User: What is the target?

Advisor: It is a Brachyspira protein containing an MgtE magnesium transporter N-terminal domain, possibly just one domain of it.

User: These are the sequences.

Target: MLKELLLPEIEDLIEQNQWEDISEILSLWQEAETADLITSIKKNEDKINIFKTLPKEYSIKVFPELVSIDQEHIIESMTDDEKKRIT

Starting antibody Fv: VH: QVQLVQSGAEVKETGESLNISCKVSGNNSTISSISWVRQMPGNGLEWMGRIYPKRSDTNYRPSFQGHVTISADKSTSTAYLQWRSLKASDTAMYYCARLQLYRNEDVGFVLIFDIWGQGTMVTVSS VL: EIVMTQSPLTLPVTPGAPASISCRSSQSLLYGNGISFLDWYLQKPGQSPQLLIYLASNRASGVPDRFSGSGSGTDFTLKISRVEAEDVGVYYCMQTLSGIDFGQGTRLEIK

The two are predicted to dock like this:
């Protein structure tokens, strides 16, 4: 899968704090594949940073594809205005 | 300028082990992965697998998993393709190639093999 | 694994004539916004492969404009408007959407 080949590249971009580059890579993926990548990330902080950097319309479609625990962590990181955007 | 330099040709017998190398030379600041590609005599190209040296992350084509080992040594910028026990069907040309992530304004990114090694001919006799 | 099927497998061409090589994939190579993850490589005699076309239709740096790629989804074509002696070799299509798979190759020959 494209995801498997890119995972170490994305991990390096995380280490370099290059969130916009990650967003550019992921925003053309099917939403379920992006959700699956987010599942594969170890640190909750990194999952949150990736999700928050995704394009607005795309992130709304990705959110329902996330596993429940990741949804919870991401929601906990959000302001009331950010939460409205997802619902 | 980045180059991939492979170890020399090998003539082996069935059952022997083998380790061939692919050294990355030049300035190597770009993050990339190294793949191995087999070309059996008179046949086309076949991707075997790749390693991402910085993370030691390895992926194999399923038909090669368990038959070869792909590894790397970051300190020497060298990737390896290894057999524990060669078969006659391992006779082939083996290329290493860099699978490079490039940014593209229209699609965001592309993955291409931008640099290839010169090839290592492996001949296995029974 | 995506099966990549090229035709013809051998293509004899008179110098200066056009050439056309077909590549078909067993499943769609479309990614998001209509971009297909198909590339073309040339392996000249005695050489390592080199990139010609990426993402179906984009020429790599230094590739002459007589080379063009087209197609989408499962059907792709590489065209050479006027074949030159230096174009001899084996042409491979390759997909990167789901793993990495090459076509079986098309040997272009001067007749």
């Amino acid at each position: 899968m494209l995801k498997e080949l890119l995972l170490p590249e994305i991990e390096d971009l995380i280490e370099q704090n290059q969130w916009e580059d990650i967003s550019e890579i992921l925003s053309l993926w099917q939403e379920a594949e992006t959700a699956d990548l987010i599942t594969s990330i170890k640190k909750n902080e990194d999952k949150i940073n990736i999700f928050k950097t995704l394009p607005k319309e795309y992130s709304i479609k990705v959110f329902p594809e996330l596993v429940s625990i990741d949804q919870e962590h991401i929601i906990e990181s959000m302001t009331d205005d950010e939460k409205k955007r997802i619902t | 300028q980045v180059q991939l330099v492979q170890s020399g040709a090998e003539v082996k017998e069935t059952g022997e082990s083998l380790n061939i190398s692919c050294k990355v030379s030049g300035n190597n600041s770009t993050i990339s992965s190294i793949s191995w590609v087999r070309q059996m005599p008179g046949n086309g190209l076949e991707w075997m697998g790749r390693i991402y040296p910085k993370r030691s992350d390895t992926n194999y084509r399923p038909s090669f998993q368990g038959h070869v080992t792909i590894s790397a040594d970051k300190s020497t910028s060298t990737a390896y393709l290894q057999w524990r026990s060669l078969k006659a069907s391992d006779t082939a040309m083996y290329y290493c190639a860099r699978l490079q992530l490039y940014r593209n304004e229209d699609v965001g990114f592309v993955l291409i093999f931008d640099i290839w090694g010169q090839g290592t001919m492996v001949t296995v006799s029974s | 694994e995506i099966v990549m099927t090229q035709s013809p497998l051998t293509l004899p061409v008179t110098p200066g004539a056009p050439a056309s090589i077909s590549c078909r994939s067993s499943q769609s190579l479309l990614y998001g916004n209509g971009i297909s993850f198909l590339d073309w490589y040339l392996q000249k005699p005695g050489q390592s492969p080199q990139l010609l076309i990426y993402l179906a239709s984009n020429r790599a740096s230094g590739v002459p404009d007589r080379f063009s790629g087209s197609g989408s989804g499962t059907d792709f074509t590489l065209k050479i408007s006027r074949v030159e002696a230096e174009d001899v070799g084996v042409y491979y299509c390759m997909q990167t959407l789901s793993g990495i798979d090459f076509g079986q190759g098309t040997r272009l020959e001067i007749k």

Where is the site?

Advisor: It is a largely helical surface between target Met1 and Glu33, mixing leucines with acidic residues. Numbering runs sequentially along each chain; binder residues are marked VH or VL, and the rest are the target's. All structures and binding effects here are computed, not measured.

User: With the starting design as the reference, does VH I31K with VL T96L make the binder stick better?

Advisor: No, predicted binding stays roughly where it was. VH Ile31 in CDR-H1 grazes Asp12 and Gln16, while the lysine grazes Glu9, Leu13 and Asp21 without forming a salt bridge. VL position 96 stays marginal near Leu2. The reference stands.

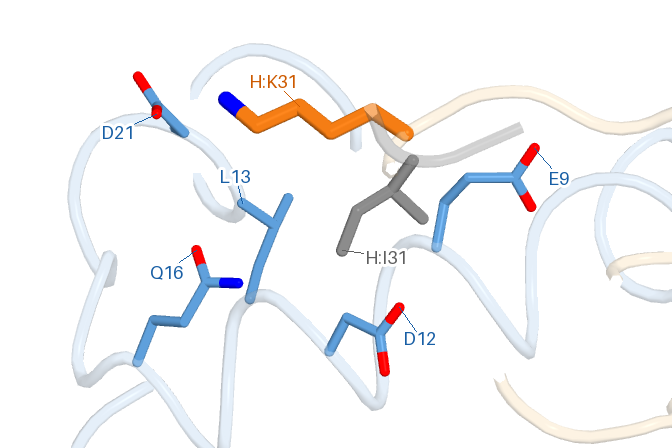
VH I31K near Glu9, Asp12 and Asp21, with the old side chain gray, the new one orange and target residues blue. Throughout, dashed lines are the polar contacts of just the one model drawn; the discussion ignores those that don't recur across predictions.

User: Is it a worse binder than the reference after VH Y52P?

Advisor: Yes, it is predicted to bind worse. VH Tyr52 in CDR-H2 lies against Pro8, Glu9 and Asp12, hydrogen bonding to both acids. Proline keeps only Pro8, and VH Lys54 and Arg55 lose their salt bridges to Asp12. The tyrosine probably supports this whole polar cluster, and it stays.

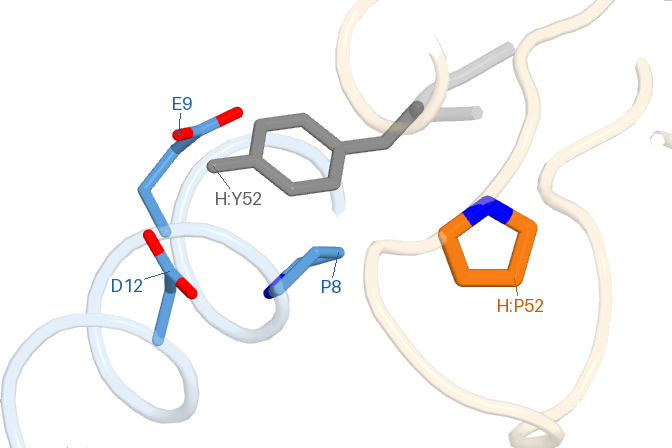
VH Y52P beside Pro8, Glu9 and Asp12.

User: Does VH I31L/K54R improve or worsen binding?

Advisor: Neither; it looks neutral in the predictions. Arginine keeps VH Lys54's salt bridge to Asp12 but not the one to Glu15, and VH Leu31 gives up contacts that were already faint. Neither is kept.

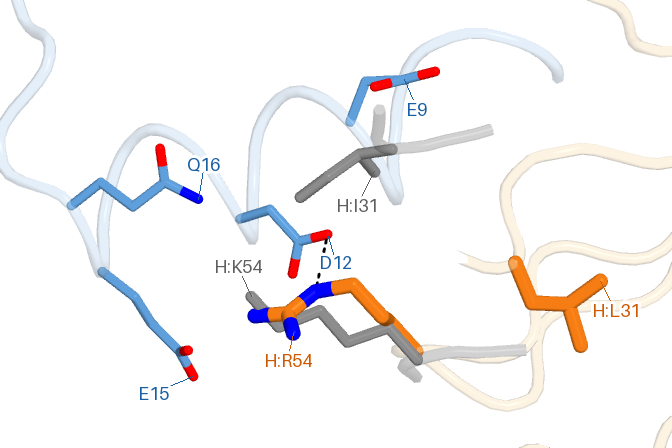
VH K54R and I31L with Glu9, Asp12, Glu15 and Gln16.

User: Does VH K54H/F109S tighten binding?

Advisor: No, computed binding is about level, so the reference stays. Histidine trades the lysine's salt bridges for a hydrogen bond to Asp12. In CDR-H3, VH Phe109 rests on Leu2, Leu6 and Ile25, whereas serine only brushes Ile25 and Leu28. The contacts don't explain why these losses cost so little.

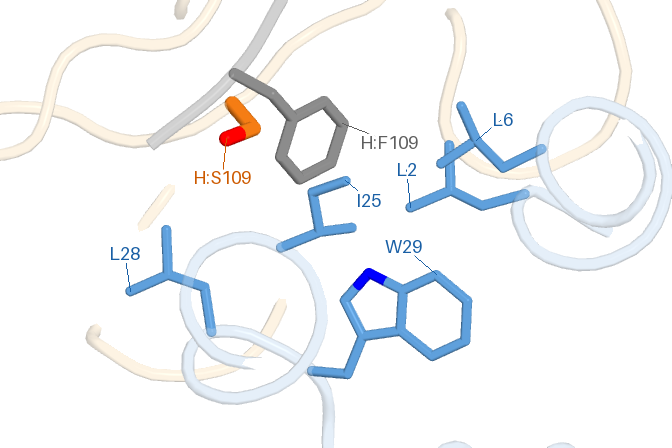
VH F109S near Leu2, Leu6, Ile25 and Leu28.

User: Is binding weaker after VL I100W?

Advisor: Yes, it is expected to be weaker. Both side chains meet Leu5 from CDR-L3, but with tryptophan, VH Arg55 and Asp57 come away from Pro8, although VH Arg50 gains a salt bridge to Glu9. The bulky ring may shift how the antibody sits. Isoleucine stays.

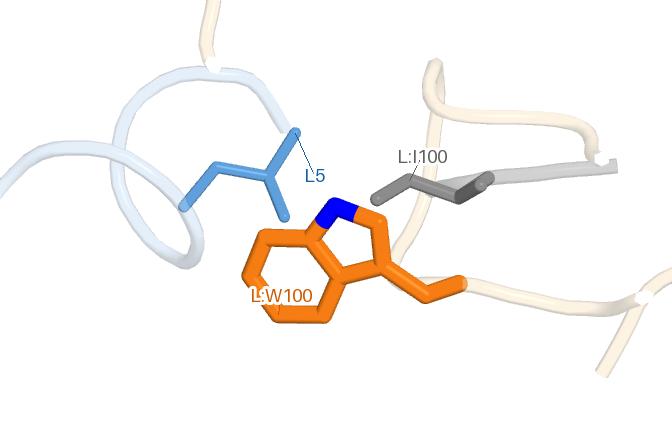
VL I100W beside Leu5.

User: Does VH G108R with VL G99S help or hurt?

Advisor: Neither, by prediction. Like the glycine, VH Arg108 only skims Glu24. VL Ser99 firms up a faint contact with Met1, while VH Phe109 moves from Leu2 and Leu6 toward Asp21 and Glu24. Gains and losses may cancel, and the reference is unchanged.

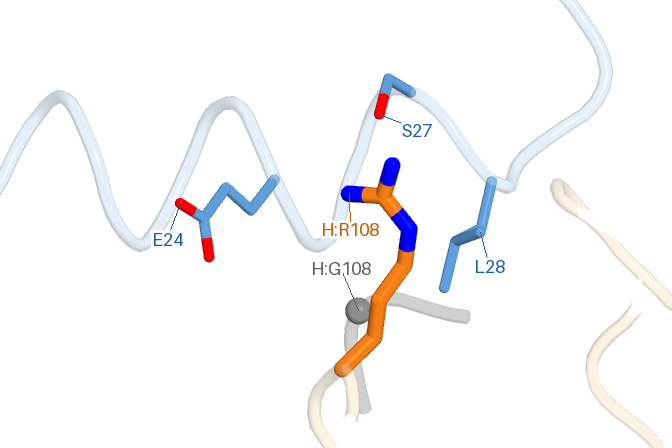
VH G108R near Glu24, Ser27 and Leu28.

User: Does VH R55H/G108R make it stick better?

Advisor: No, modelled binding gets worse, so the pair is dropped. VH Arg55 forms salt bridges with Asp12 and Glu15 and hydrogen bonds to the Glu11 backbone. Shorter, mostly uncharged histidine merely rests on Pro8 and Glu11. VH Arg108 now lies against Glu24 and Leu28; since it also appears in a neutral variant, the lost salt bridges are the likelier cause.

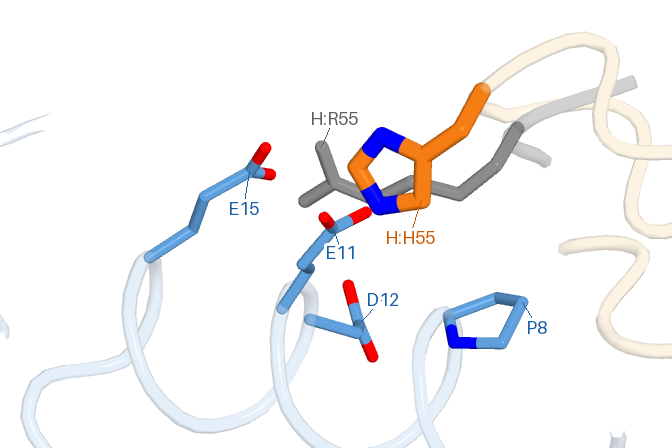
VH R55H with Pro8, Glu11, Asp12 and Glu15.

User: Is VH D57V with VL I35R worse than the reference?

Advisor: No, it is predicted to bind better and becomes the reference. VH Asp57 touches Pro8 but holds a negative charge near Glu11; valine keeps the contact without the repulsion. In CDR-L1, VL Arg35 reaches Leu28, where isoleucine had no steady partner. Both make the binder more positive, plausibly suiting this acidic target, but neither is isolated.

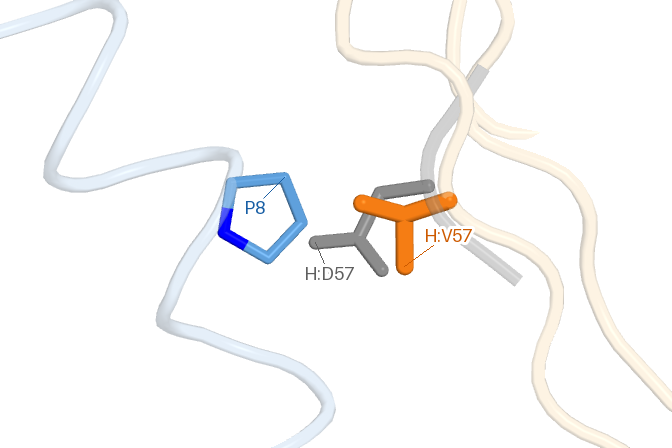
VH D57V beside Pro8.

User: Does VH Y102F improve or worsen things?

Advisor: Neither; the predicted effect is neutral. This CDR-H3 position has no steady target contact with or without its hydroxyl, and tyrosine stays.

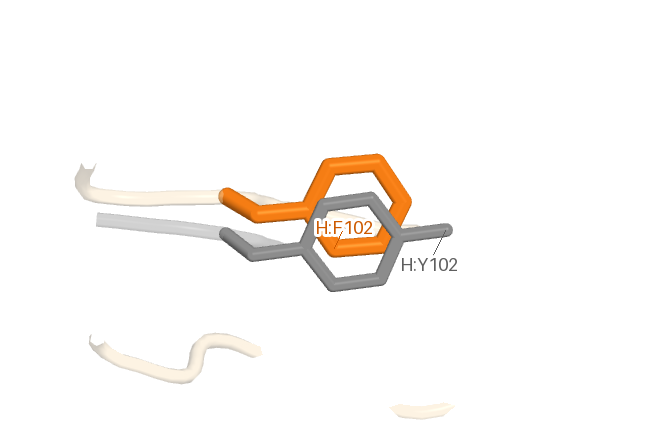
VH Y102F, with no target residue close enough to draw.

User: Does VL F37Y strengthen binding?

Advisor: Yes, it improves predicted binding and is carried forward. With the added hydroxyl, this CDR-L1 ring moves from Leu2 to Met1. VH Leu99 and Leu101 gain contacts with Leu5 and Leu6, while the salt bridges from VH Lys54 to Glu15 and VH Arg103 to Asp21 disappear. No hydrogen bond appears for the hydroxyl, so the benefit may come from resettled packing.

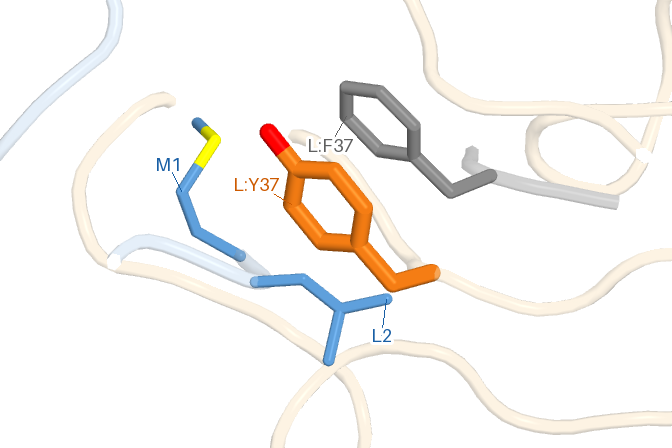
VL F37Y beside Met1 and Leu2.

User: Is the binder worse after VH R55L with VL Y31N?

Advisor: Yes, computed binding is worse, and both are discarded. Leucine still covers Pro8, Glu11 and Asp12 but cannot make the arginine's salt bridges or hydrogen bond. In the reference, VL Tyr31 lies against Met1, Trp29 and Gln30 and hydrogen bonds to Glu33 and the Gln30 backbone; the smaller asparagine makes only glancing contacts. Either loss could be responsible.

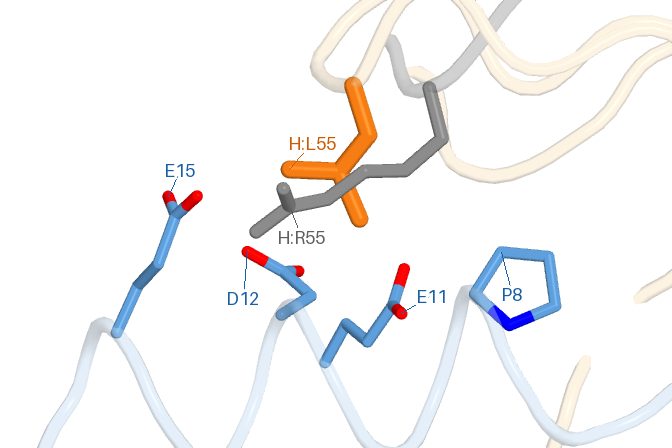
VH R55L with Pro8, Glu11, Asp12 and Glu15.

User: Does VH S33Y with VL L97W improve or worsen binding?

Advisor: It worsens predicted binding sharply, and the reference stands. VH Ser33 sits at the edge of Glu9, and VL Leu97 makes a backbone hydrogen bond with Met1. The variant cannot be placed reliably on the target, so its contacts are unknown. One or both large rings may simply not fit.

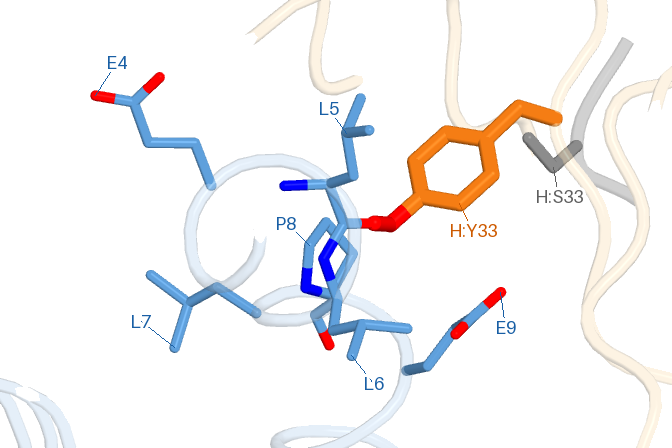
VH S33Y near the target stretch from Glu4 to Glu9.

User: Does VL G99W make it bind more tightly?

Advisor: No, expected binding is about the same, so glycine stays. Glycine only brushes Leu2, while tryptophan rests on Glu4 and Leu5 and hydrogen bonds to Glu4. Losses elsewhere, including VH Lys54's salt bridge to Asp12, may offset that.

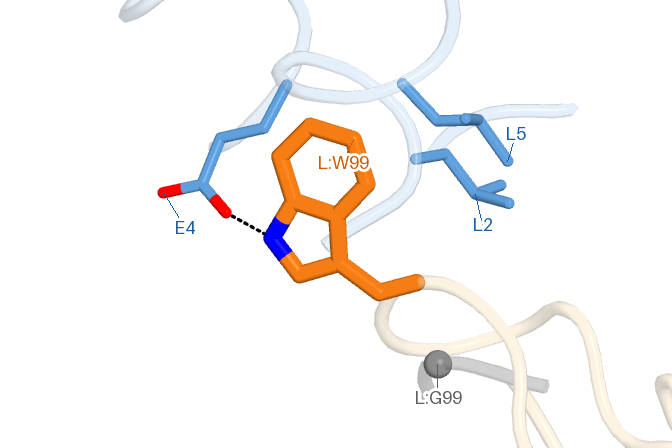
VL G99W with Leu2, Glu4 and Leu5.

User: Is VH R50Y with VL G32N a worse binder?

Advisor: Yes, it is modelled to bind worse and is set aside. VH Arg50 lies against Leu5 and hydrogen bonds to its backbone; tyrosine keeps the packing but bonds to the Glu4 backbone instead. VL Asn32 turns a faint contact with Gln30 into a hydrogen bond, yet VH Asn59 leaves Leu5 and VL Tyr31 leaves Met1. Those losses, or removing a positive charge, might explain the result.

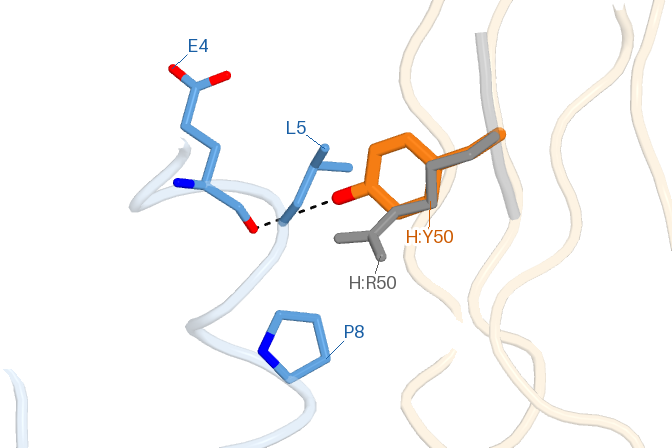
VH R50Y with Glu4, Leu5 and Pro8.

User: Does VH Q100L with VL A60F help or hurt?

Advisor: It helps, according to the predictions, giving a new reference. Neither position, in CDR-H3 and CDR-L2 respectively, steadily touches the target before or after, so contacts offer no explanation. An effect on loop shape is conceivable.

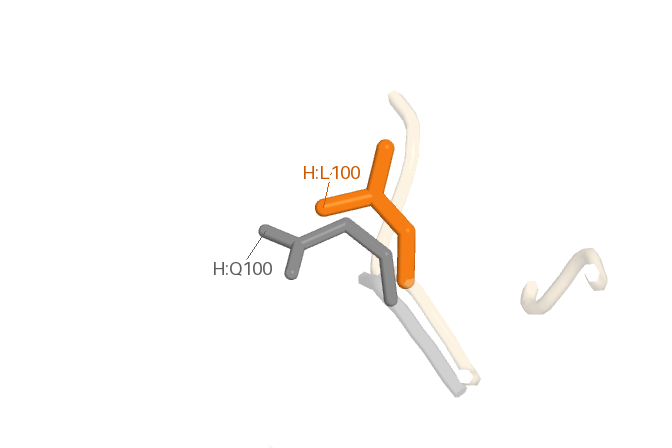
VH Q100L, with no target residue close enough to draw.

User: Does VH K54R alone make it stick better?

Advisor: No, predicted binding hardly moves. Arginine reproduces the lysine's packing and salt bridge with Asp12, and is not adopted.

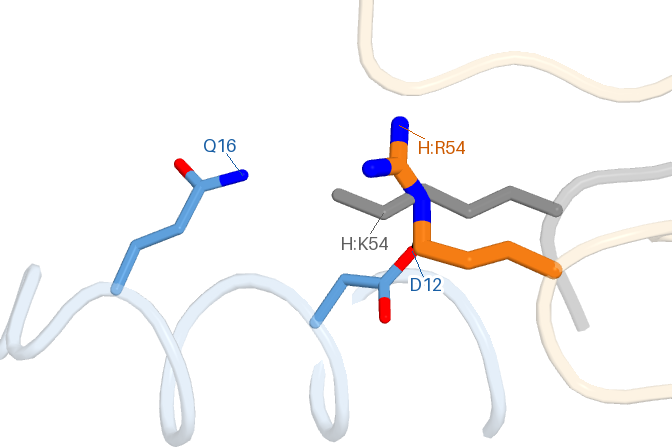
VH K54R near Asp12 and Gln16.

User: Is binding worse after VH K54I with VL N33G?

Advisor: No, it is predicted to be better, and this becomes the reference. Isoleucine gives up the salt bridge and only grazes Asp12. Glycine loses VL Asn33's packing on Leu28 and hydrogen bond to its backbone, while VL Ser98 gains a contact with Met1. The contacts hardly explain the gain; glycine might let CDR-L1 relax, but neither substitution is isolated.

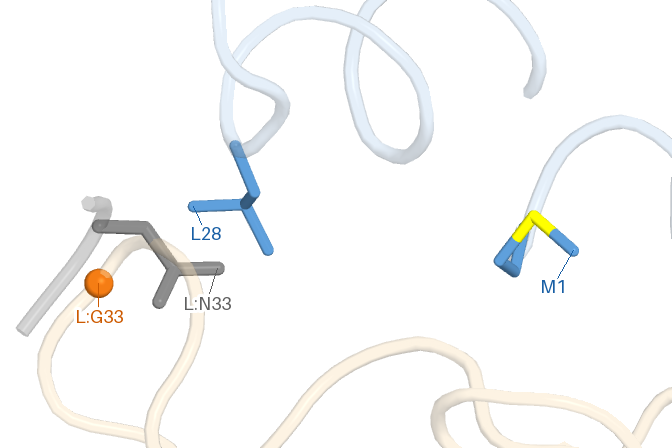
VL N33G near Met1 and Leu28.

User: Which design is best overall?

Advisor: That last one, carrying VH K54I/D57V/Q100L and VL N33G/I35R/F37Y/A60F. It is predicted to bind far better than the start, with a confidently modelled interface.

Final design: VH: QVQLVQSGAEVKETGESLNISCKVSGNNSTISSISWVRQMPGNGLEWMGRIYPIRSVTNYRPSFQGHVTISADKSTSTAYLQWRSLKASDTAMYYCARLLLYRNEDVGFVLIFDIWGQGTMVTVSS VL: EIVMTQSPLTLPVTPGAPASISCRSSQSLLYGGGRSYLDWYLQKPGQSPQLLIYLASNRFSGVPDRFSGSGSGTDFTLKISRVEAEDVGVYYCMQTLSGIDFGQGTRLEIK

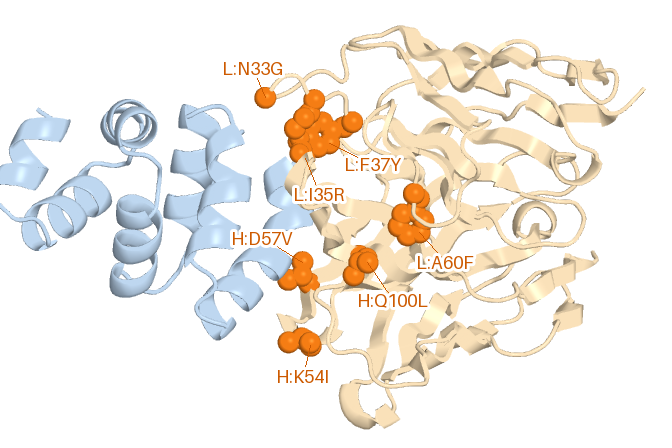
The final complex, with the target pale blue, the binder pale orange and side chains that differ from the start as orange spheres.

User: What does this target want from a binder?

Advisor: The predictions favor a hydrogen-bonding aromatic, VH Tyr52, over Pro8, Glu9 and Asp12, flanked by long positive side chains: VH Arg55 for Glu11, Asp12 and Glu15, and VH Arg50 for Glu9 and the Leu5 backbone. They also favor VL Tyr37 near Met1 and Leu2, and a moderately sized VL Ile100. With less certainty, since these change only in pairs, they favor VL Tyr31 by Trp29 and Glu33, an uncharged VH Val57 on Pro8 and VL Arg35 on Leu28.

VH position 54 need not be charged, and VH Phe109 seems replaceable despite its contacts. The predictions argue against removing the VH Tyr52 ring, against tryptophan at VL position 100, and against large rings at VH position 33 and VL position 97 together. Every variant that replaces VH Arg50 or Arg55 also fares worse, though always with a second substitution present.